Q: How does an antibody hold a surface where greasy side chains lie among charged ones? The site is on a thioredoxin family protein from Eubacterium, and its largely helical face mixes leucine, isoleucine and tyrosine with many acidic residues. Here are the sequences, numbered sequentially along each chain.

Target: MIKIIDCYTPWCVACKNTDVIMESIKDIYEKKVEIQKIDMDKHPEIAEKLGVRSVPAVFFIKNGEVQEAVYGVKLLEQYYEILEKLLVEENV

Starting antibody Fv: VH: EVQLVESGGVVVQPGGSLRLSCAASGFDFSKNKMSWVRQAPGKGLEWVSLIKKDGSETYYADSVKGRFTISRDNSKNSLYLQMSSLRAEDTALYYCASLYYEPSGKRPVLKVVWGKGTTVTVSS VL: DIQMTQSPSSLSASVGDRVTITCQASQVIDSLLNWYQQKPGKAPKLLIYDATRLQTGVPSRFSGSGSGTDFTFTISSLQPEDIATYYCQQFFDTPYTFGPGTKVDIK

Co-folded model of the target and the binder:
């Protein structure tokens, strides 16, 4: 089970692209990933713990540890690369 | 064998109603988002509607919003399009389509199935 | 709604020619774009998904490139069986609009 922390704010235009990507990931990886969206304006304590200075920011957590972080607008292909790598390691 | 088979297309009068069906076989229908796509004679493809896997969300093109209702019954592997207040411009070949990504260990692979279509003619 | 345009609307080329079709989105759609081939009387066939990925069983003379708003579909060496209409479709946001299509013929 890979946990994904999707850090956003409601006024973040760039975060709309990440929202589309997260919906695709949710559909594709249904039982293998859990996505938690966190509003950084409402939860600044989480932003501090993760070191988030700007949004969008996406963290990939496996076994309670951050494995990867993606900052800014990235292509869906980059998210596939991360997840396929992390899921292969879990299955081997 | 993976298949989608549409049925229910007939000639109807303007203002009429019609229900299209799409039967799925050979794959796990409940894992797939489903769409209706239409093509008027001699024209291009037009996306009509989409329904999520569990039926929780439905989406429509502006041209059909309020007149068409998409639904599904996962226990029967069936997709439906209820059409009402039909107009001449709704005359088309109606396809059902299924798209989903499957993880592969390197990159998700798209799975796509189209039906053969069912013809709806709205004629006064 | 995201509008999709295609250019050209039709073309004629000789067997062996390189054919290029373009598709433009009215807003950024990442790489969430598919290319379909449709022959008369047949359902559309997926050739390219996610802008650049060749579908299984599709000949390597077909390719796609681009991201954002500008996308290109290429047939490196046109064959007689490639006579068809080609459509792009975006999957970024509903309605998942199609381009108007490009009819490809042999001279």
């Amino acid at each position: 089970m890979i946990k994904i922390i999707d850090c956003y704010t409601p006024w973040c235009v760039a975060c709309k692209n990440t929202d589309v990507i997260m919906e695709s990931i949710k559909d594709i990886y249904e039982k293998k990933v859990e996505i938690q969206k966190i509003d950084m304006d409402k939860h600044p304590e989480i932003a501090e713990k993760l070191g988030v200075r700007s949004v969008p920011a996406v963290f990939f957590i496996k076994n309670g540890e951050v494995q990867e972080a993606v900052y800014g607008v990235k292509l869906l292909e980059q998210y596939y690369e991360i997840l396929e790598k992390l899921l292969v390691e879990e299955n081997v | 064998e993976v298949q989608l088979v549409e049925s229910g297309g007939v000639v109807v009068q303007p203002g009429g109603s019609l229900r299209l069906s799409c039967a799925a076989s050979g794959f796990d229908f409940s894992k797939n988002k489903m769409s209706w796509v239409r093509q008027a004679p001699g024209k291009g493809l037009e996306w009509v509607s989409l329904i999520k896997k569990d039926g929780s969300e439905t989406y429509y093109a502006d041209s059909v919003k309020g007149r068409f209702t998409i639904s599904r019954d996962n226990s029967k592997n069936s997709l439906y399009l209820q059409m009402s207040s039909l107009r001449a411009e709704d005359t088309a070949l109606y396809y059902c389509a299924s798209l989903y990504y499957e993880p592969s260990g390197k990159r998700p692979v798209l799975k796509v199935v189209w039906g053969k279509g069912t013809t709806v003619t709205v004629s006064s | 709604d995201i509008q999709m345009t295609q250019s050209p609307s039709s073309l004629s080329a000789s067997v062996g020619d390189r054919v290029t079709i373009t598709c433009q989105a009215s807003q950024v759609i990442d790489s969430l774009l598919n290319w379909y081939q449709q022959k008369p009387g047949k359902a559309p066939k997926l050739l390219i998904y996610d802008a650049t990925r060749l579908q299984t069983g599709v000949p390597s003379r077909f390719s796609g490139s681009g991201s954002g708003t500008d996308f290109t579909f290429t047939i490196s060496s046109l064959q007689p069986e490639d006579i068809a209409t080609y459509y792009c479709q975006q999957f970024f946001d509903t309605p998942y609009t199609f381009g108007p299509g490009t009819k490809v013929d042999i001279k």

A: A binder has to cover the nonpolar patches while giving nearby charges a partner or access to water. Every structure and outcome discussed here is a model's prediction, and none is an experimental measurement.

In the starting design, VH Tyr101, Pro103 and Pro108 of CDR-H3 gather around the target's Ile28. Salt bridges join VH Lys33, Lys52 and Lys53 to the target's Asp27, Glu23 and Glu30, respectively, while VH Arg107 and VL Arg53 pair with its Glu77. Binder residues carry a VH or VL label, and unlabelled positions belong to the target. Each mutant is made from, and compared with, the best so far, called the working design.

Q: What happens with VH Lys33→Tyr + VH Lys53→Asn + VH Pro103→Tyr + VL Leu32→Val?

A: Predicted affinity decreases sharply, and the mutant has no reliable placement on the target. The edits remove the lysines that pair with Asp27 and Glu30, replace a proline resting against Ile28 and Tyr29, and shorten a leucine that grazes Val20 and Leu76. Losing the charge pairs may matter, but no single edit can be blamed. The starting sequence remains the working design.

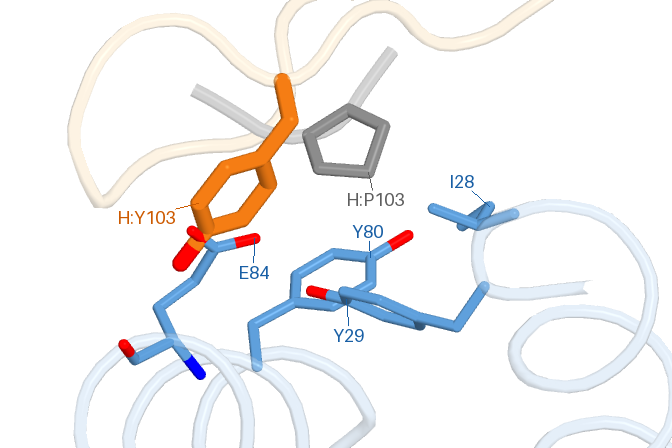
VH Pro103→Tyr near Ile28, Tyr29, Tyr80 and Glu84, with the mutant laid onto the earlier design's pose; in close-ups the old side chain is gray, the new one orange and the target's residues blue. Dashes in these pictures mark polar contacts in a single prediction; the description keeps to bonds found in a majority of the models.

Q: What about VH Pro108→Phe, in CDR-H3?

A: It decreases predicted affinity and is set aside. The proline nestles among Ile28, Tyr29, Tyr80 and Glu84, whereas the phenylalanine mutant finds no convincing pose. A compact ring that also restrains the backbone probably fits here better than a projecting aromatic group.

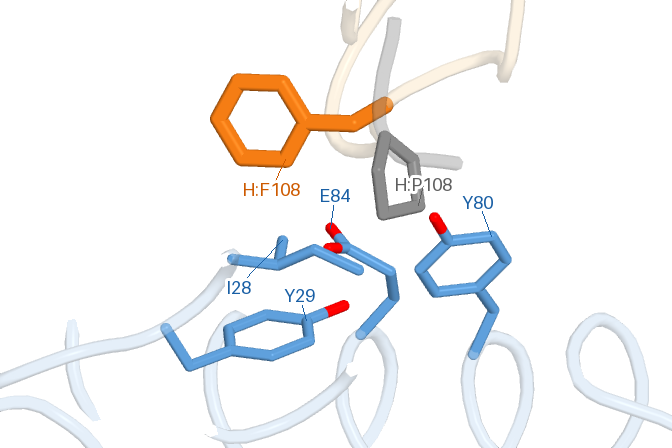
VH Pro108→Phe with the target's Ile28, Tyr29, Tyr80 and Glu84.

Q: And VL Asp30→Ile, in CDR-L1?

A: Here too, predicted affinity decreases. The aspartate lies against Leu75 and hydrogen-bonds to the backbone of Leu76. An isoleucine side chain cannot make that bond, though the new pose is too uncertain to show whether that is the cause. The aspartate stays.

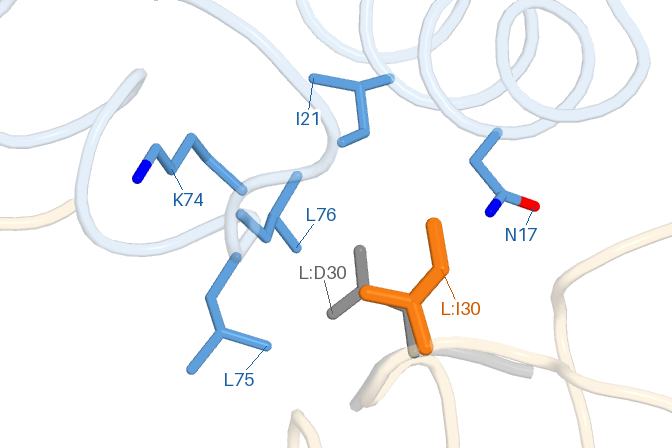
VL Asp30→Ile beside Asn17, Ile21, Leu75 and Leu76.

Q: How does VH Tyr101→Ile fare?

A: The edit is dropped, because predicted affinity decreases. Tyrosine leans on Ile28, and with isoleucine the complex is no longer well defined. Both side chains can make nonpolar contacts, so greasiness alone seems insufficient.

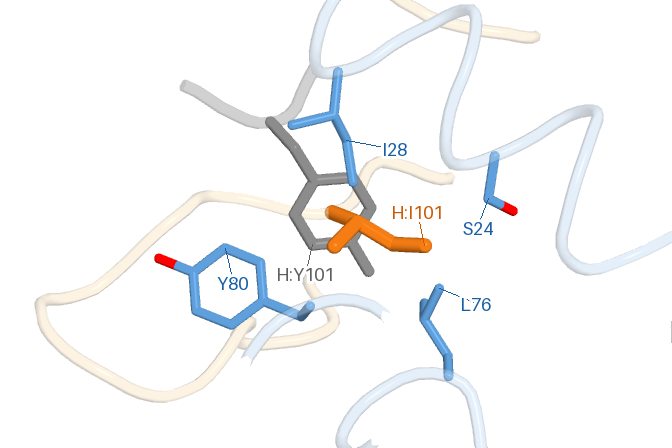
VH Tyr101→Ile with Ser24, Ile28, Leu76 and Tyr80.

Q: What does VH Gly105→Tyr do?

A: Predicted affinity is about unchanged. The glycine's backbone hydrogen-bonds to Glu84, while the tyrosine makes no lasting contact with the target. VH Pro103 also loses Ile28 and Tyr29, and VH Pro108 loses Glu84. These contacts do not explain why the result holds level. The working design keeps its glycine.

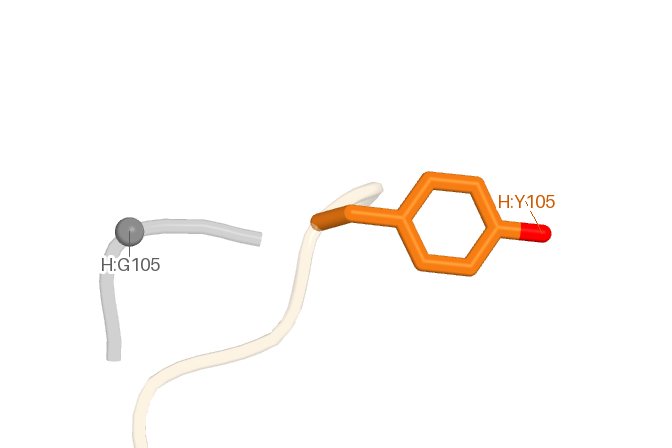
VH Gly105→Tyr, with the old binder laid onto the new pose and no target residue close enough to be drawn.

Q: Suppose VH Pro103→Tyr is made by itself?

A: Predicted affinity increases, and this mutant becomes the working design. Tyrosine keeps the proline's contacts with Ile28 and Tyr29 and extends to Lys32, while VL Ser67 comes against Leu75. The broader ring plausibly covers more nonpolar surface, including the hydrocarbon stem of Lys32.

The gain comes even though VH Lys33 loses its salt bridge to Asp27, and VH Lys53 loses both its bridge to Glu30 and its hydrogen bond to the Asp27 backbone. This same tyrosine is in the earlier combined mutant, which shows how companion edits can hide a useful one.

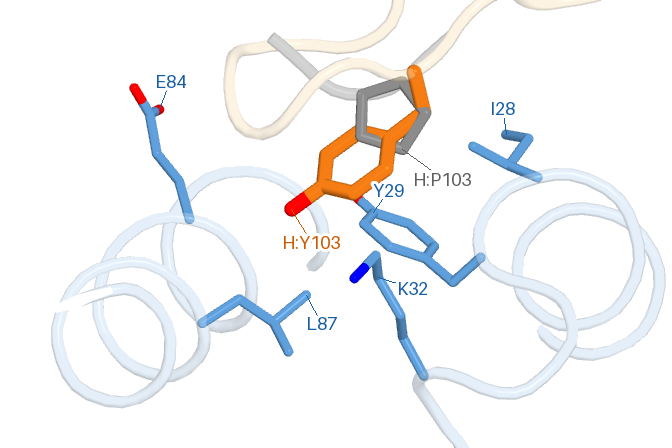
VH Pro103→Tyr among Ile28, Tyr29, Lys32, Glu84 and Leu87.

Q: What follows from reversing a charge with VH Arg107→Asp?

A: A large decrease in predicted affinity rules it out. Arginine forms a salt bridge with Glu77 and lies against Tyr80, and the mutant cannot be placed with confidence. Aspartate is much shorter and brings negative charge to an acidic helix, so lost reach and repulsion probably both contribute.

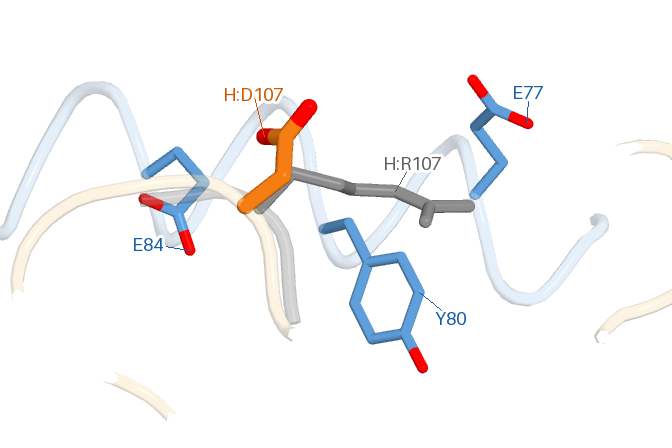
VH Arg107→Asp with Glu77, Tyr80 and Glu84.

Q: And VH Tyr101→Phe, which removes a hydroxyl?

A: Predicted affinity decreases steeply, so the tyrosine stays. Phenylalanine retains the ring, yet no dependable pose emerges. The tyrosine's contact with Ile28 does not explain this sensitivity. Its hydroxyl may help organize the loop or suit a partly wet environment, but that is conjecture.

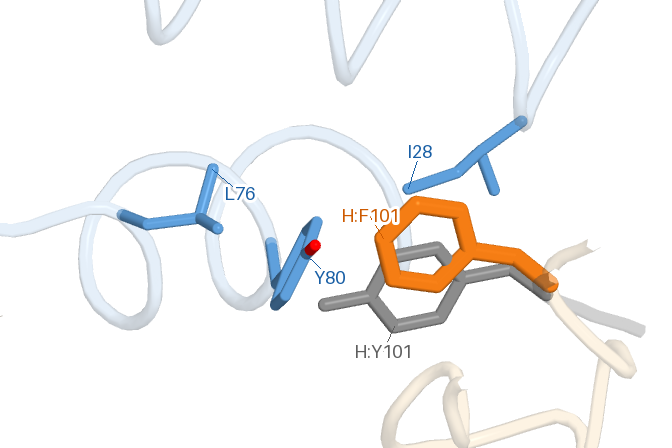
VH Tyr101→Phe near Ile28, Leu76 and Tyr80.

Q: How about VH Arg107→Leu?

A: The decrease in predicted affinity is large, and arginine is retained. Leucine could in principle touch Tyr80, but it cannot pair with Glu77, and the binding geometry becomes uncertain. Since a neutral replacement also fares badly, repulsion is unlikely to be the whole story with aspartate.

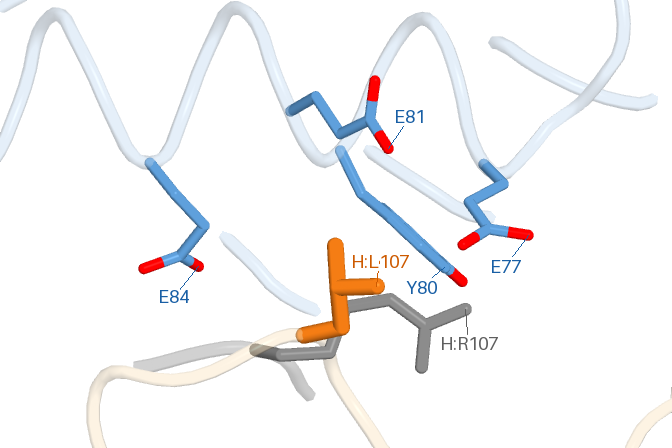
VH Arg107→Leu beside Glu77, Tyr80, Glu81 and Glu84.

Q: What comes of VH Tyr101→Gln?

A: It greatly decreases predicted affinity and is discarded. Glutamine offers hydrogen bonding but no aromatic face to lay against Ile28, and the model cannot settle on a pose. Taken with isoleucine and phenylalanine, this suggests that the position needs tyrosine's combination of ring and polar tip.

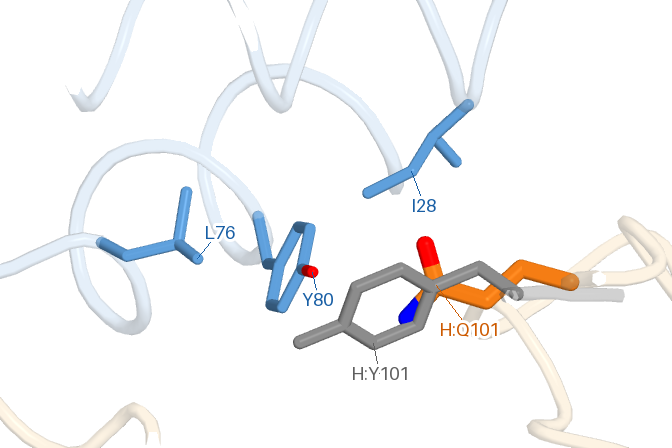
VH Tyr101→Gln with Ile28, Leu76 and Tyr80.

Q: What is the result of VL Asp30→Met?

A: Predicted affinity stays about level. Methionine gives up the hydrogen bond to Leu76, keeps Leu75, and spreads across Asn17, Ile21 and Val73. Elsewhere, VH Arg107 gains a salt bridge to Glu84, while VH Tyr103 loses Ile28 and VL Ser67 loses Leu75. The gains and losses seem to cancel, and the edit is not carried forward.

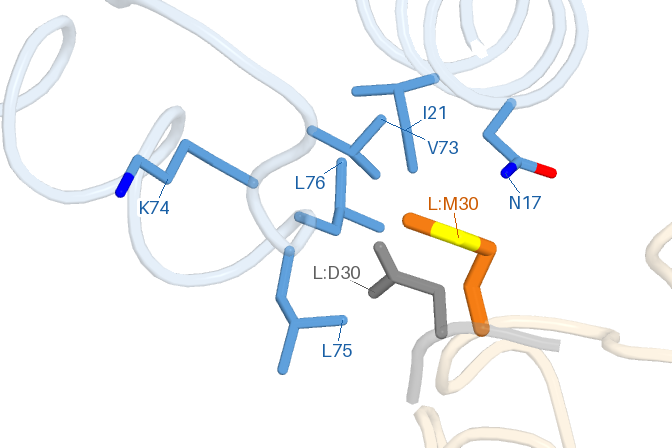
VL Asp30→Met among Asn17, Ile21, Val73, Leu75 and Leu76.

Q: And VL Asp30→Glu?

A: Predicted affinity decreases strongly, leaving the working design as it is. The charge is conserved, but no trustworthy pose remains. An extra methylene may carry the carboxylate past its backbone partner at Leu76 and toward nonpolar surface, which uncharged methionine can tolerate.

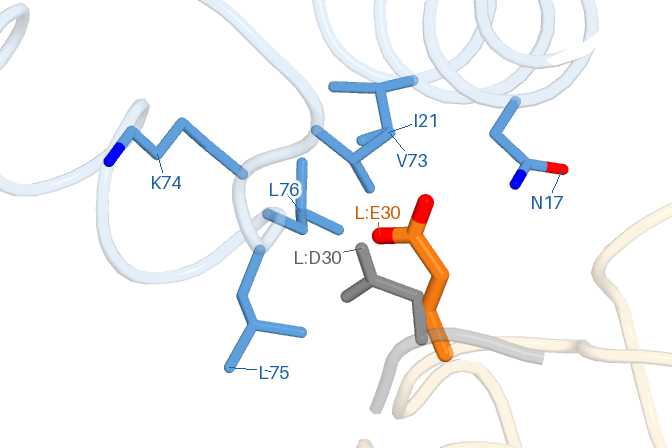
VL Asp30→Glu with Asn17, Ile21, Val73, Leu75 and Leu76.

Q: What about VL Asp30→Val?

A: There is essentially no change in predicted affinity, and aspartate is kept. Valine trades the hydrogen bond for contact with Asn17 and Ile21 while still touching Leu75. VL Leu32 gains Ile21, VH Arg107 meets Glu81 and pairs with Glu84, and VH Tyr103 loses Ile28.

Nonpolar contact can apparently stand in for the bond, although the similar isoleucine lowers predicted affinity. That mutant lacks VH Tyr103, so either shape or background could account for the difference.

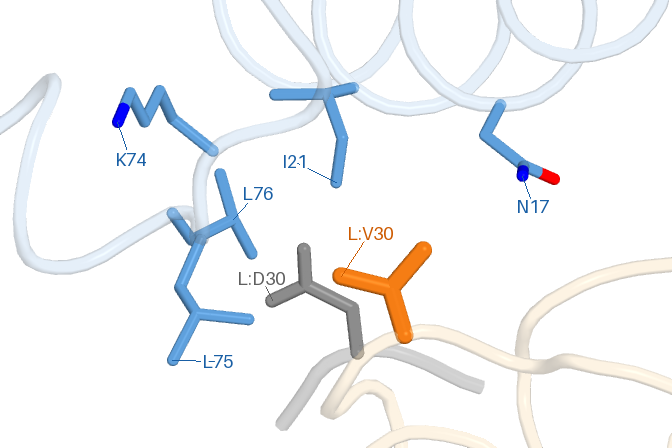
VL Asp30→Val near Asn17, Ile21, Leu75 and Leu76.

Q: How does VH Arg107→Lys compare?

A: With lysine, predicted affinity decreases, so it is not adopted. The salt bridge to Glu77 survives, but the contact with Tyr80 disappears, and VH Tyr103 loses Ile28. The decrease is smaller than with aspartate or leucine. Positive charge thus appears to do part of the job, with arginine's flat guanidinium group perhaps adding the fit against Tyr80.

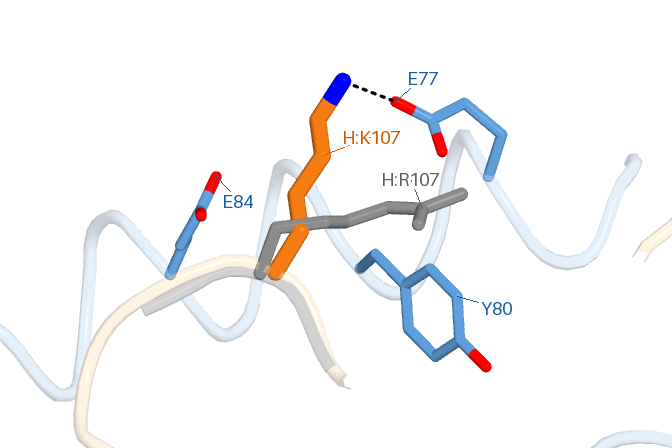
VH Arg107→Lys with Glu77, Tyr80 and Glu84.

Q: What happens with VL Phe91→Leu, in CDR-L3?

A: Predicted affinity increases, making this the working design. Neither side chain holds a persistent contact with the target. Elsewhere, VH Lys53 recovers its salt bridge to Glu30 and VH Arg107 gains one to Glu84, while VH Tyr103 loses Ile28. The effect is presumably indirect, with the smaller side chain perhaps letting neighboring loops settle differently.

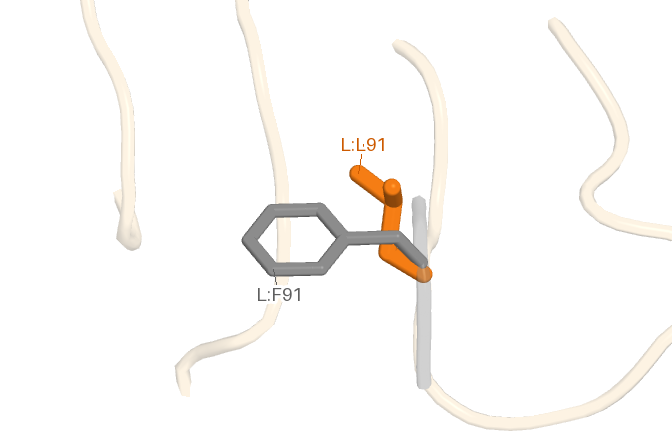
VL Phe91→Leu, with no target residue near enough to be drawn.

Q: And VL Asp50→Gln, in CDR-L2?

A: It brings a large decrease in predicted affinity and is left behind. Aspartate only brushes Leu76 and Tyr80, whereas glutamine hydrogen-bonds to Glu77, and VH Lys52 gains a salt bridge to Glu23. However, VL Asp30 loses the packing and hydrogen bond it has with Asn17 in the working design, and VL Ser67 loses Leu75. A shift in how VL sits may outweigh the new bonds, though the contacts do not readily explain so large a loss.

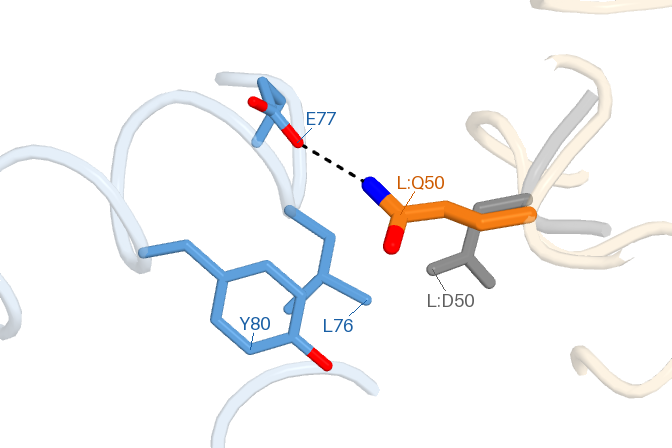
VL Asp50→Gln beside Leu76, Glu77 and Tyr80.

Q: What about VH Asn32→Tyr + VH Glu102→Lys + VL Ser31→Arg + VL Asp93→Glu?

A: Together they increase predicted affinity, and all enter the working design. Neither VH position engages the target consistently, before or after. VL Ser31 grazes Leu75 and Leu76, its arginine replacement grazes Leu75 and Glu77, and the salt bridge from VL Asp93 to Lys16 fades to a faint touch with glutamate. VH Arg107 loses its bridge to Glu84, VL Asp30 loses Asn17, and VL Asp50 ends up near the like-charged Glu77.

These contacts do not account for the gain. The added positive charge may suit the acidic surface, but no edit can be credited individually.

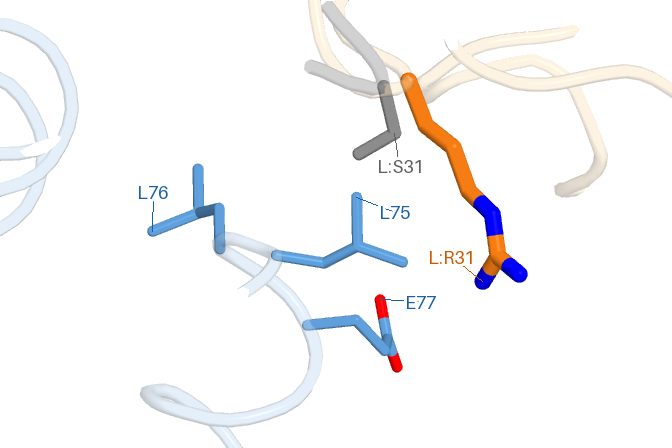
VL Ser31→Arg with Leu75, Leu76 and Glu77.

Q: What does VL Arg31→Pro do?

A: Predicted affinity decreases sharply, and the arginine stays. It only skims Leu75 and Glu77, yet with proline the pose becomes unreliable. Proline removes a charge and a backbone hydrogen-bond donor and restricts the loop's shape, so it may disturb CDR-L1 right beside VL Asp30.

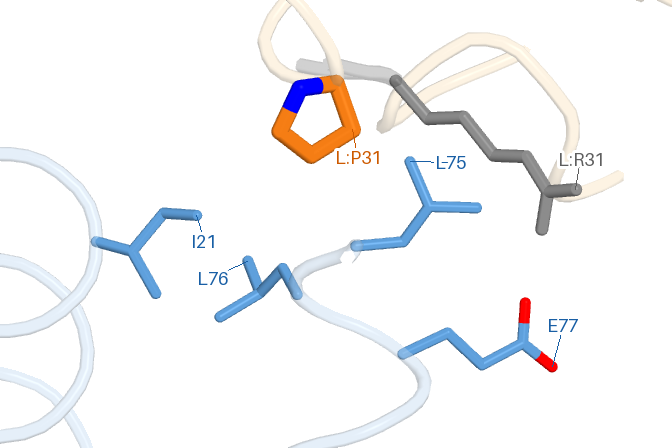
VL Arg31→Pro near Ile21, Leu75, Leu76 and Glu77.

Q: Which design comes out best overall?

A: The one carrying VH Asn32→Tyr + VH Glu102→Lys + VH Pro103→Tyr + VL Ser31→Arg + VL Phe91→Leu + VL Asp93→Glu. Its predicted affinity is far higher than the starting design's, and its interface is modelled with moderate confidence.

Final sequence: VH: EVQLVESGGVVVQPGGSLRLSCAASGFDFSKYKMSWVRQAPGKGLEWVSLIKKDGSETYYADSVKGRFTISRDNSKNSLYLQMSSLRAEDTALYYCASLYYKYSGKRPVLKVVWGKGTTVTVSS VL: DIQMTQSPSSLSASVGDRVTITCQASQVIDRLLNWYQQKPGKAPKLLIYDATRLQTGVPSRFSGSGSGTDFTFTISSLQPEDIATYYCQQLFETPYTFGPGTKVDIK

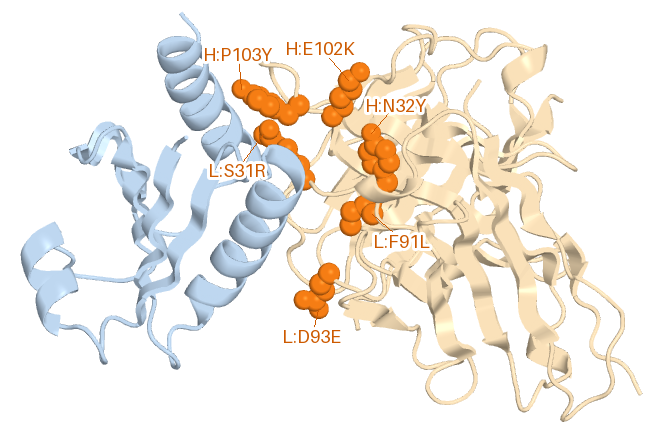
The whole final complex, with the target pale blue, the binder pale orange and the side chains that differ from the start shown as orange spheres.

Q: What, then, does this target want from a binder?

A: The predictions favor close-fitting rings over its nonpolar patch. In the final design, VH Tyr101 meets Ile28, the compact VH Pro108 fits among Ile28, Tyr29 and Tyr80, and VH Tyr103 covers Tyr29, Lys32 and Leu87. They also favor positive charges facing its acids, especially VH Arg107, which both pairs with Glu77 and lies against Tyr80. VL Arg53 shares Glu77, and VH Lys33 pairs with Asp27.

VL Phe92 covers Asn17 and Val20, while VL Asp30 rests against Leu75 and bonds to the Leu76 backbone, with methionine or valine about as good there. Away from direct contact, leucine is preferred to phenylalanine at VL position 91.

The predictions argue against replacing VH Tyr101 or VH Arg107, even with close relatives, and against a bulky aromatic at VH position 108. In VL, they disfavor glutamate and possibly isoleucine at position 30, proline at 31, and glutamine at 50, even though the aspartate there sits near a like charge.